Mutating a nanobody against a DUF2442 domain-containing protein

Target, a DUF2442 domain-containing protein from Cyanophyceae: MNTLAIQTDIRVKNVLIHEDAFSVELMDGRTLTTPLAWFPRLLKANPEQLQKWEICGGGYGIHWEEIDEDISTEGLLRGAAAPQNQRQSLV

Starting nanobody, numbered sequentially along its chain: DVQLQASGGGSVQAGGSLRLSCVASQNISIFPLLGWYRQVPGSQRERVALIIRDYIEYAGSVEGRFTISRDNAKNSIYLQMNNLKPEDSAVYYCRALDFLSYWGQGTQVTVSS

Predicted complex (target, then binder):
């Protein structure tokens, strides 16, 4: 029986585009769903452009060539866990 | 807020070199993505070079000629541009990204034949 500690792996496994959000599936099994409205370039893009994402940065980045947008998995996780005052200061 | 100040642009002849600098008002070591982008008037901004964690990505058109680097002690990101070509002429923007994107004001690079 292997009792090793749970290992996180925030590299992108897959990206799923929804009507008003996108979901990043991580290699460790977690999924982070983020509203498109948080990324104006993604919100303005048409569905065909949104589907043309590419994994970059050894798995730690997502690139949309036709939209000129890059996202970091670490950045997404950090934003989702940000303290309340950090979220307010971003407005 | 993070402020980014880009500099080092200018005019050079084809085959020349330039070194762009971008100084941040805060510690750049906290950003998971740092990079340089460029834009020619009338076109979309395009990725030139990124640092994501321990990985560096280059646009195919600049690979082997450009080198991105960082100096955390000086809160600075650099782009060494060698063997410049006229098609490299653009406004170059530095970027720092966590969940928000911070952009520099741009620095013009003009390469003449």
């Amino acid at each position: 029986m292997n009792t090793l500690a749970i290992q996180t792996d925030i590299r992108v496994k897959n990206v799923l585009i929804h009507e008003d959000a996108f979901s990043v599936e991580l290699m460790d099994g977690r999924t982070l769903t983020t509203p498109l409205a948080w990324f104006p370039r993604l919100l303005k893009a048409n569905p065909e452009q949104l589907q043309k994402w590419e994994i970059c940065g050894g798995g730690y980045g997502i690139h949309w060539e036709e939209i000129d947008e890059d996202i970091s998995t670490e950045g997404l996780l950090r934003g989702a866990a940000a303290p309340q005052n950090q979220r307010q200061s971003l407005v | 807020d993070v402020q980014l100040q880009a500099s080092g642009g200018g005019s050079v002849q084809a085959g020349g070199s330039l070194r762009l600098s971008c100084v941040a008002s805060q510690n750049i070591s906290i950003f998971p993505l740092l990079g340089w982008y460029r834009q020619v008037p009338g076109s979309q901004r395009e990725r030139v070079a990124l640092i994501i964690r321990d990985y560096i990505e280059y646009a195919g058109s600049v690979e082997g000629r450009f080198t991105i680097s960082r100096d955390n002690a000086k809160n600075s990101i650099y782009l060494q541009m060698n063997n410049l070509k006229p098609e490299d002429s653009a406004v170059y923007y530095c970027r720092a990204l966590d969940f928000l994107s911070y952009w520099g004001q741009g620095t013009q690079v003009t390469v003449s034949s």

All structures and outcomes here come from computation, and none has been measured.

1. Problem: In the binder's CDR2, Tyr55 lies against target Gly57, Gly58 and Tyr60, while Glu57 touches target Cys56 and hydrogen-bonds to the Gly57 backbone. CDR3's Leu100 makes no lasting contact. What does Tyr55→His + Glu57→Asp + Leu100→Pro do? Solution: Predicted binding is much stronger, and this candidate becomes the incumbent. His55 and Asp57 keep similar contacts, Pro100 stays unengaged, and binder Asp98 gains a hydrogen bond to target Ser72. The smaller CDR2 side chains may seat better, but no mutation is isolated.

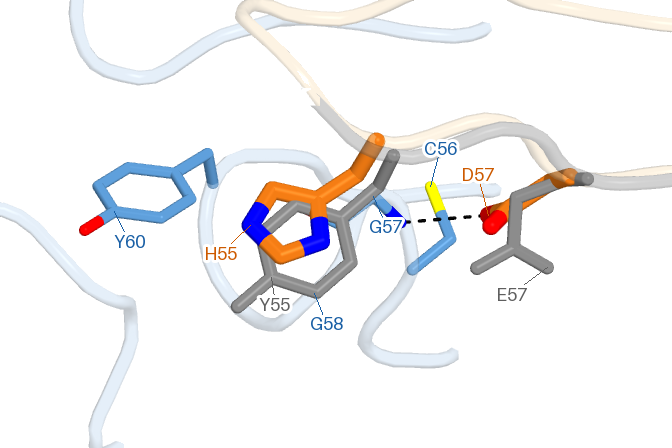
Tyr55→His + Glu57→Asp near target Cys56, Gly57 and Tyr60, with old side chains gray, new ones orange and target residues blue. Each close-up shows one of several predicted models, with close polar atoms joined by dashes; the text counts only contacts that most of the models share.

2. Problem: Binder Phe31 has no steady partner, while Asp98 hydrogen-bonds to target Ser72. How does Phe31→Gln + Asp98→Leu fare? Solution: Predicted affinity falls sharply. The binder shifts, and Leu98 rests against target Arg78. Losing the carboxylate is a plausible cause, though Gln31 may contribute.

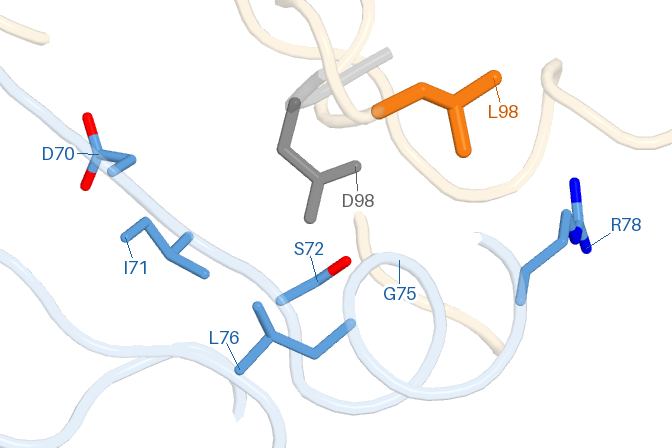
Asp98→Leu with target Ile71, Ser72 and Arg78.

3. Problem: CDR3's Phe99 sits against target Trp38, Phe39, Gly75, Leu76 and Gly79. What follows from Phe99→Leu? Solution: The candidate is predicted to bind better and becomes the incumbent. Leu99 keeps target Trp38, Phe39 and Gly79, exchanging Gly75 and Leu76 for Ala80. A compact, branched side chain probably fits this hydrophobic patch better than a rigid ring.

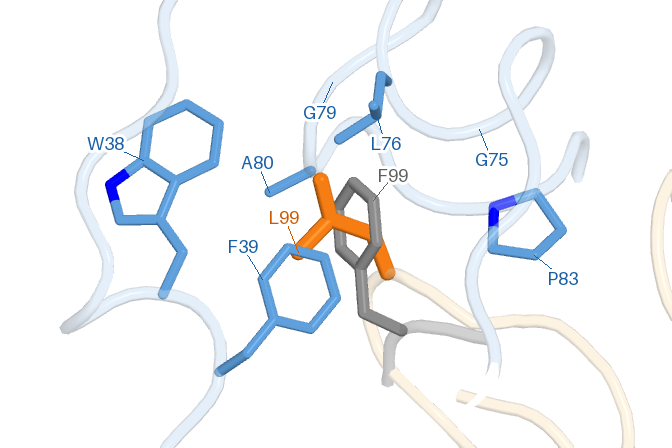
Phe99→Leu beside target Trp38, Phe39, Gly79 and Ala80.

4. Problem: Binder Asp98 touches target Ile71 and hydrogen-bonds to Ser72's backbone and side chain. What is the effect of Asp98→Ser? Solution: It is predicted to weaken binding greatly. The binder repositions, leaving Ser98 without a steady partner. Serine, shorter and uncharged, apparently cannot stand in for the carboxylate.

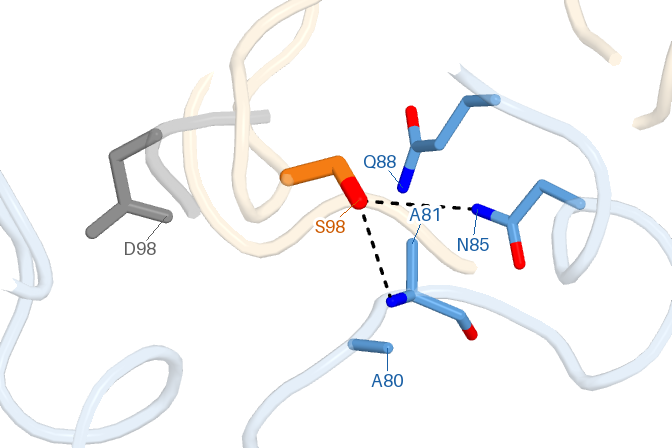
Asp98→Ser, with the old binder overlaid on the new pose, near target Ala80, Ala81 and Asn85.

5. Problem: Binder Ile52 contacts target Gly57 and Tyr60, and binder Leu99 covers the patch around target Trp38. What does Ile52→Ser + Leu99→Gly do? Solution: Predicted binding is far weaker, and the binder cannot be placed reliably. Stripping hydrophobic surface from both CDR2 and CDR3 is the likely cause, in unknown shares.

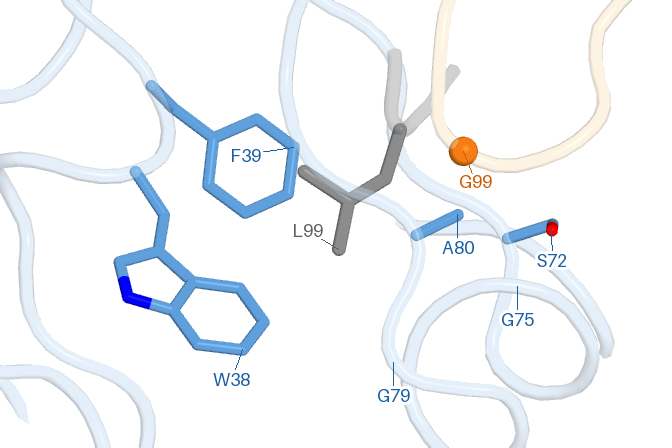
Leu99→Gly with target Trp38, Phe39 and Gly79.

6. Problem: CDR3's Arg95 forms a salt bridge with target Glu69 and hydrogen-bonds to the Asp70 backbone; binder Pro100 and Tyr102 lack steady contacts. How does Arg95→Met + Pro100→Ala + Tyr102→Thr fare? Solution: It is predicted to destabilize the complex severely. In a shifted pose, Met95 and Ala100 are unengaged, Thr102 grazes target Gln86, and binder Arg47 loses its salt bridge to target Asp70. Removing positive charge beside this acidic strand is the leading suspect, though not tested alone.

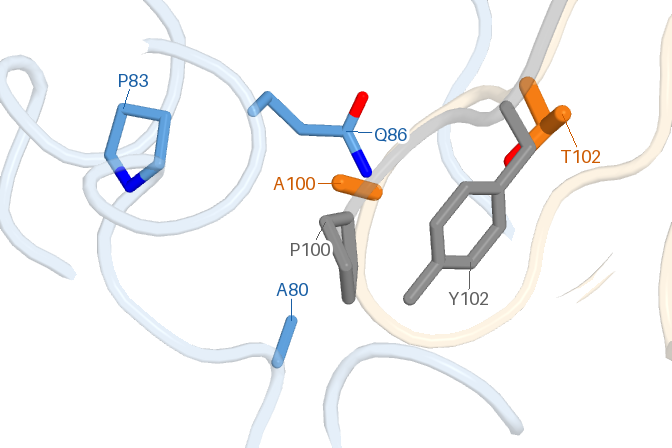
Pro100→Ala + Tyr102→Thr near target Ala80, Pro83 and Gln86.

7. Problem: CDR3's Leu97 only brushes target Arg78. What happens with Leu97→Ala? Solution: Predicted affinity is essentially unchanged, so the incumbent stays. Ala97 makes no lasting contact, suggesting that leucine contributes little here. Binder Asp98 also loses its hydrogen bonds to target Ser72, so those bonds alone seem not to explain aspartate's value.

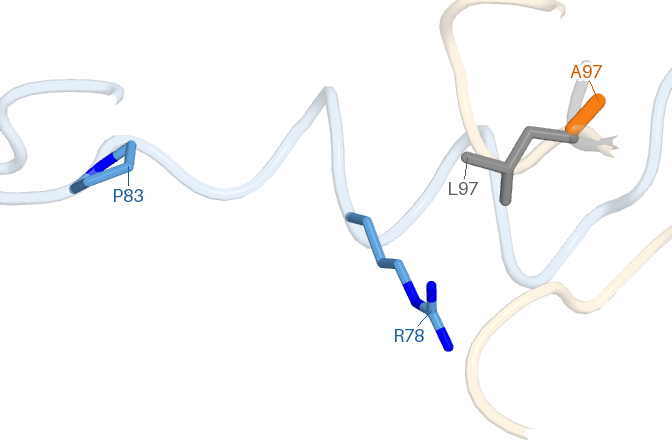
Leu97→Ala with target Arg78 and Pro83.

8. Problem: Binder His55 lies on target Gly57, Gly58 and Tyr60, while binder Asp57 meets target Cys56 and the Gly57 backbone. What does the reversion His55→Tyr + Asp57→Glu do? Solution: The candidate is predicted to bind much worse. Local contacts hardly change, and binder Asp98 lets go of target Ser72, which was harmless in candidate 7. The histidine and aspartate pair is thus preferred, for reasons the contacts do not reveal.

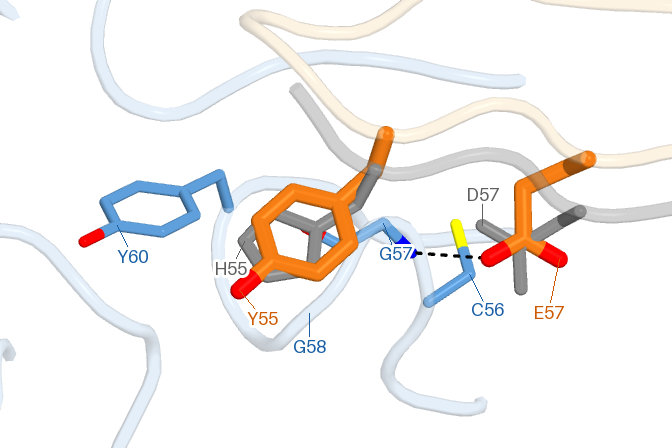
His55→Tyr + Asp57→Glu beside target Cys56, Gly57, Gly58 and Tyr60.

9. Problem: The incumbent's Asp98 still engages target Ile71 and Ser72. How does Asp98→Asn compare? Solution: Predicted binding is weaker. Asn98 keeps the Ile71 contact and the bond to Ser72's backbone, but not the bond to its side chain; binder Arg45 loses a salt bridge to target Asp68. Asparagine costs less than serine, suggesting that aspartate's shape and charge both matter.

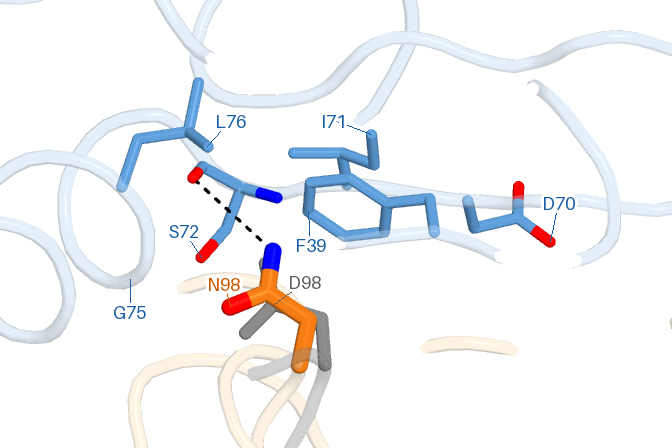
Asp98→Asn near target Asp70, Ile71 and Ser72.

10. Problem: Binder Asp57 hydrogen-bonds to target Gly57, and binder Leu99 meets target Trp38, Phe39, Gly79 and Ala80. What follows from Asp57→Ser + Leu99→Met? Solution: Predicted affinity falls steeply. Ser57 loses the hydrogen bond, and Met99 takes up the contacts phenylalanine had. Serine may be too short, methionine may fit less neatly, or both.

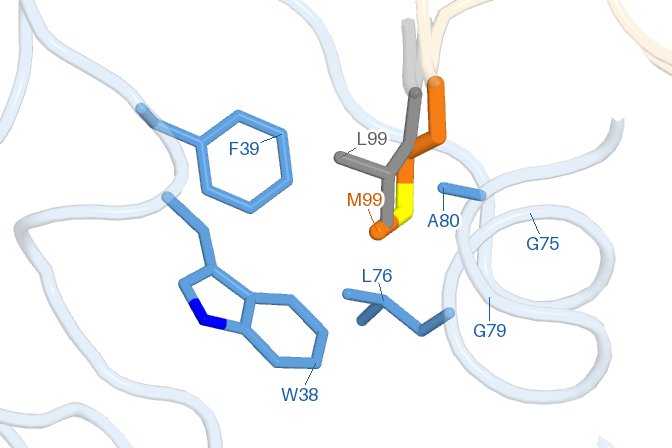
Leu99→Met among target Trp38, Phe39, Gly75 and Leu76.

11. Problem: CDR1's Leu33 rests on target Asp70 and Ile71, while binder Leu97 skims target Arg78. What does Leu33→Gly + Leu97→Met do? Solution: It is predicted to stabilize the complex and becomes the incumbent. Gly33 has no steady contact, but Met97 now lies along target Asp70, Ile71 and Ser72. The pose changes, with binder Asp98 moving from Ser72 to the target's Ala81 backbone and binder Ile30 reaching target Ala82. Glycine may make room for methionine, though their effects cannot be separated.

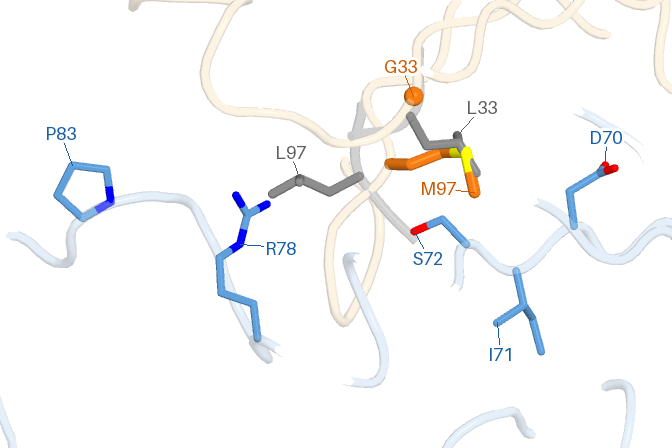
Leu33→Gly + Leu97→Met with target Asp70, Ile71, Ser72 and Arg78.

12. Problem: CDR1's Ile30 touches target Ala81 and Ala82, and its backbone hydrogen-bonds to target Arg78. How does Ile30→Lys fare? Solution: The mutation is predicted to weaken binding. Lys30 keeps the backbone bond but leaves the alanines, whose nonpolar surface probably suits isoleucine better than a charged side chain.

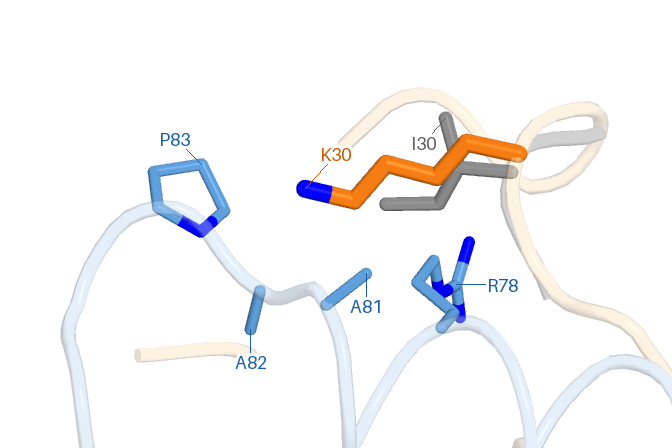
Ile30→Lys beside target Arg78, Ala81 and Ala82.

13. Problem: Binder Ile30 holds those same contacts, and CDR2's Arg53 leans on target Tyr60. What about Ile30→Lys + Arg53→Ser? Solution: Predicted binding is much weaker. Lys30 merely grazes target Arg78, Ser53 scarcely reaches Tyr60, and binder Asp98 disengages from target Ala80 and Ala81. The loss exceeds that from Lys30 alone, suggesting that arginine's long contact with the ring matters.

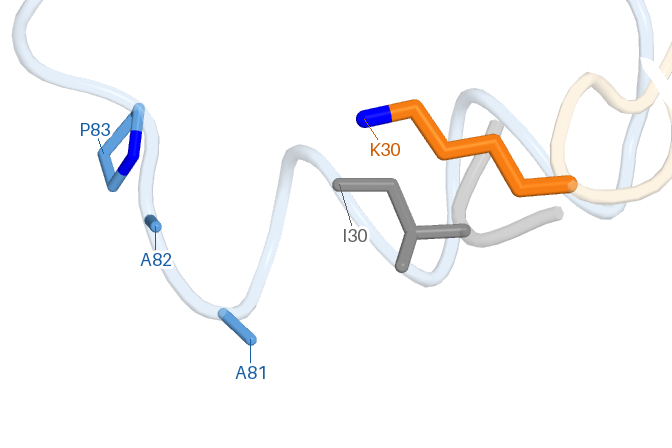
Ile30→Lys with target Ala81, Ala82 and Pro83.

14. Problem: CDR2's Leu50 sits against target Asp70. What does Leu50→Tyr do? Solution: Predicted affinity falls a long way. Tyr50 adds a contact with target Cys56, but binder Tyr37, Arg47 and Met97 lose interactions with target Asp68, His63 and Ser72, respectively. The bulky ring probably crowds the interface.

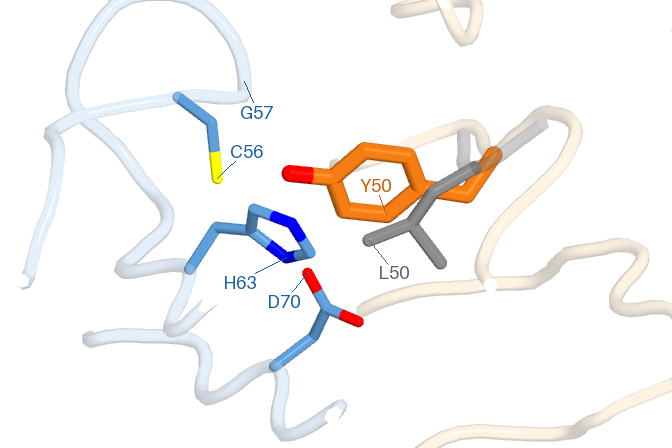
Leu50→Tyr near target Cys56, His63 and Asp70.

15. Problem: Binder Pro32 contacts target Glu74 and Arg78, binder Asp57 bonds to target Gly57, and binder Met97 spans target Asp70 to Ser72. How does Pro32→Leu + Asp57→Glu + Met97→Ser fare? Solution: The candidate is predicted to bind far worse, with no dependable arrangement of the complex. Lost CDR1 rigidity, a longer acid or lost methionine packing could each contribute.

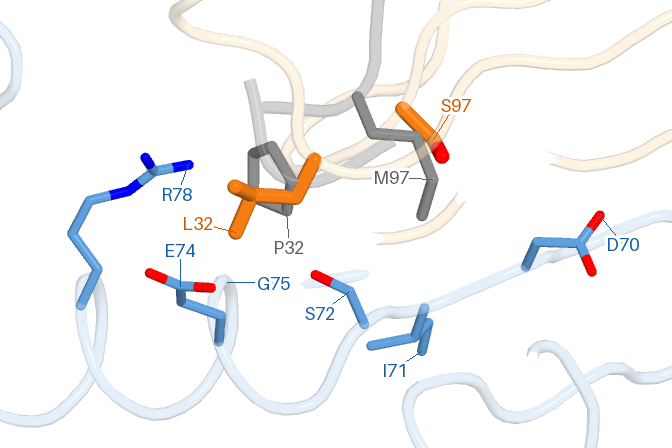
Pro32→Leu + Met97→Ser with target Ile71, Ser72, Glu74 and Arg78.

16. Problem: Binder Arg53 touches target Tyr60, while binder Asp57 and Asp98 hydrogen-bond to the target backbone, the first at Gly57 and the second at Ala81 and Ala82. What follows from Arg53→Lys + Asp57→Ser + Asp98→Tyr? Solution: These mutations are predicted to destabilize the complex greatly, and no trustworthy placement emerges. Removing both backbone-binding carboxylates is a plausible reason, although lysine may share the blame.

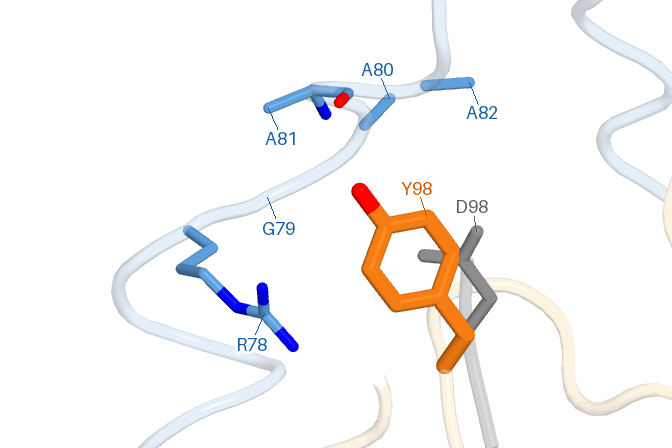
Asp98→Tyr beside target Ala80, Ala81 and Ala82.

17. Problem: Binder Phe31 brushes target Arg78 and Ala82, binder Leu50 meets target Asp70, and binder Asp98 engages target Ala80 to Ala82. What does Phe31→Ile + Leu50→Ala + Asp98→Met do? Solution: Predicted binding is far weaker. Ile31 remains marginal, and neither Ala50 nor Met98 holds a contact. Alanine is probably too small, and methionine cannot replace the carboxylate's hydrogen bonds, but neither effect is isolated.

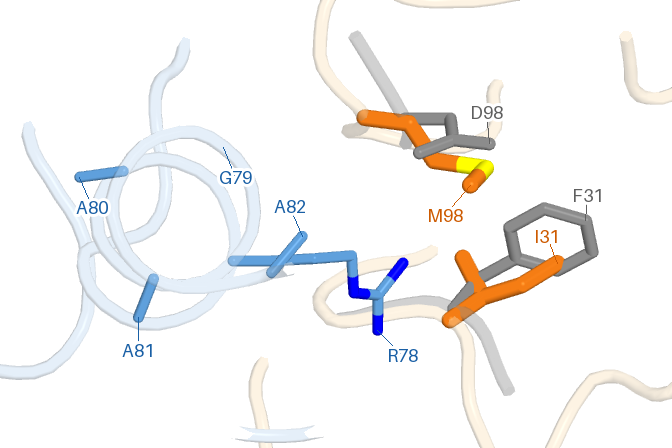
Phe31→Ile + Asp98→Met near target Arg78, Ala80, Ala81 and Ala82.

The best design is candidate 11, predicted to bind much better than the start. It carries Leu33→Gly + Tyr55→His + Glu57→Asp + Leu97→Met + Phe99→Leu + Leu100→Pro.

Final sequence: DVQLQASGGGSVQAGGSLRLSCVASQNISIFPGLGWYRQVPGSQRERVALIIRDHIDYAGSVEGRFTISRDNAKNSIYLQMNNLKPEDSAVYYCRAMDLPSYWGQGTQVTVSS

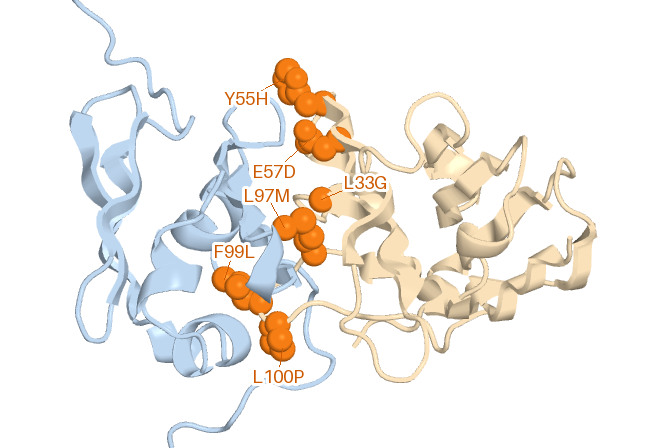
The final complex, with the target pale blue, the binder pale orange and side chains that differ from the start as orange spheres.

The predictions favor a binder that meets the target's acidic Asp68, Glu69 and Asp70 with arginines at 45, 47 and 95. Around them, they favor medium-sized hydrophobic side chains: Leu99 on target Trp38 and Phe39, Ile30 on target Ala81 and Ala82, Leu50 by target Asp70, and Met97, paired with Gly33, along target Asp70 to Ser72. Aspartate is preferred at binder position 98, where it finally bonds to the target's backbone. The target's Gly57 to Tyr60 loop is best served by binder His55 with Asp57, alongside Ile52 and the long Arg53.

The predictions disfavor neutral replacements for binder Asp98, lysine at 30, serine at 53, and aromatic bulk at 50 or 99. Removing binder Arg95 or shrinking Ile52 and Leu99 also looks costly, though that evidence comes only from combined mutations.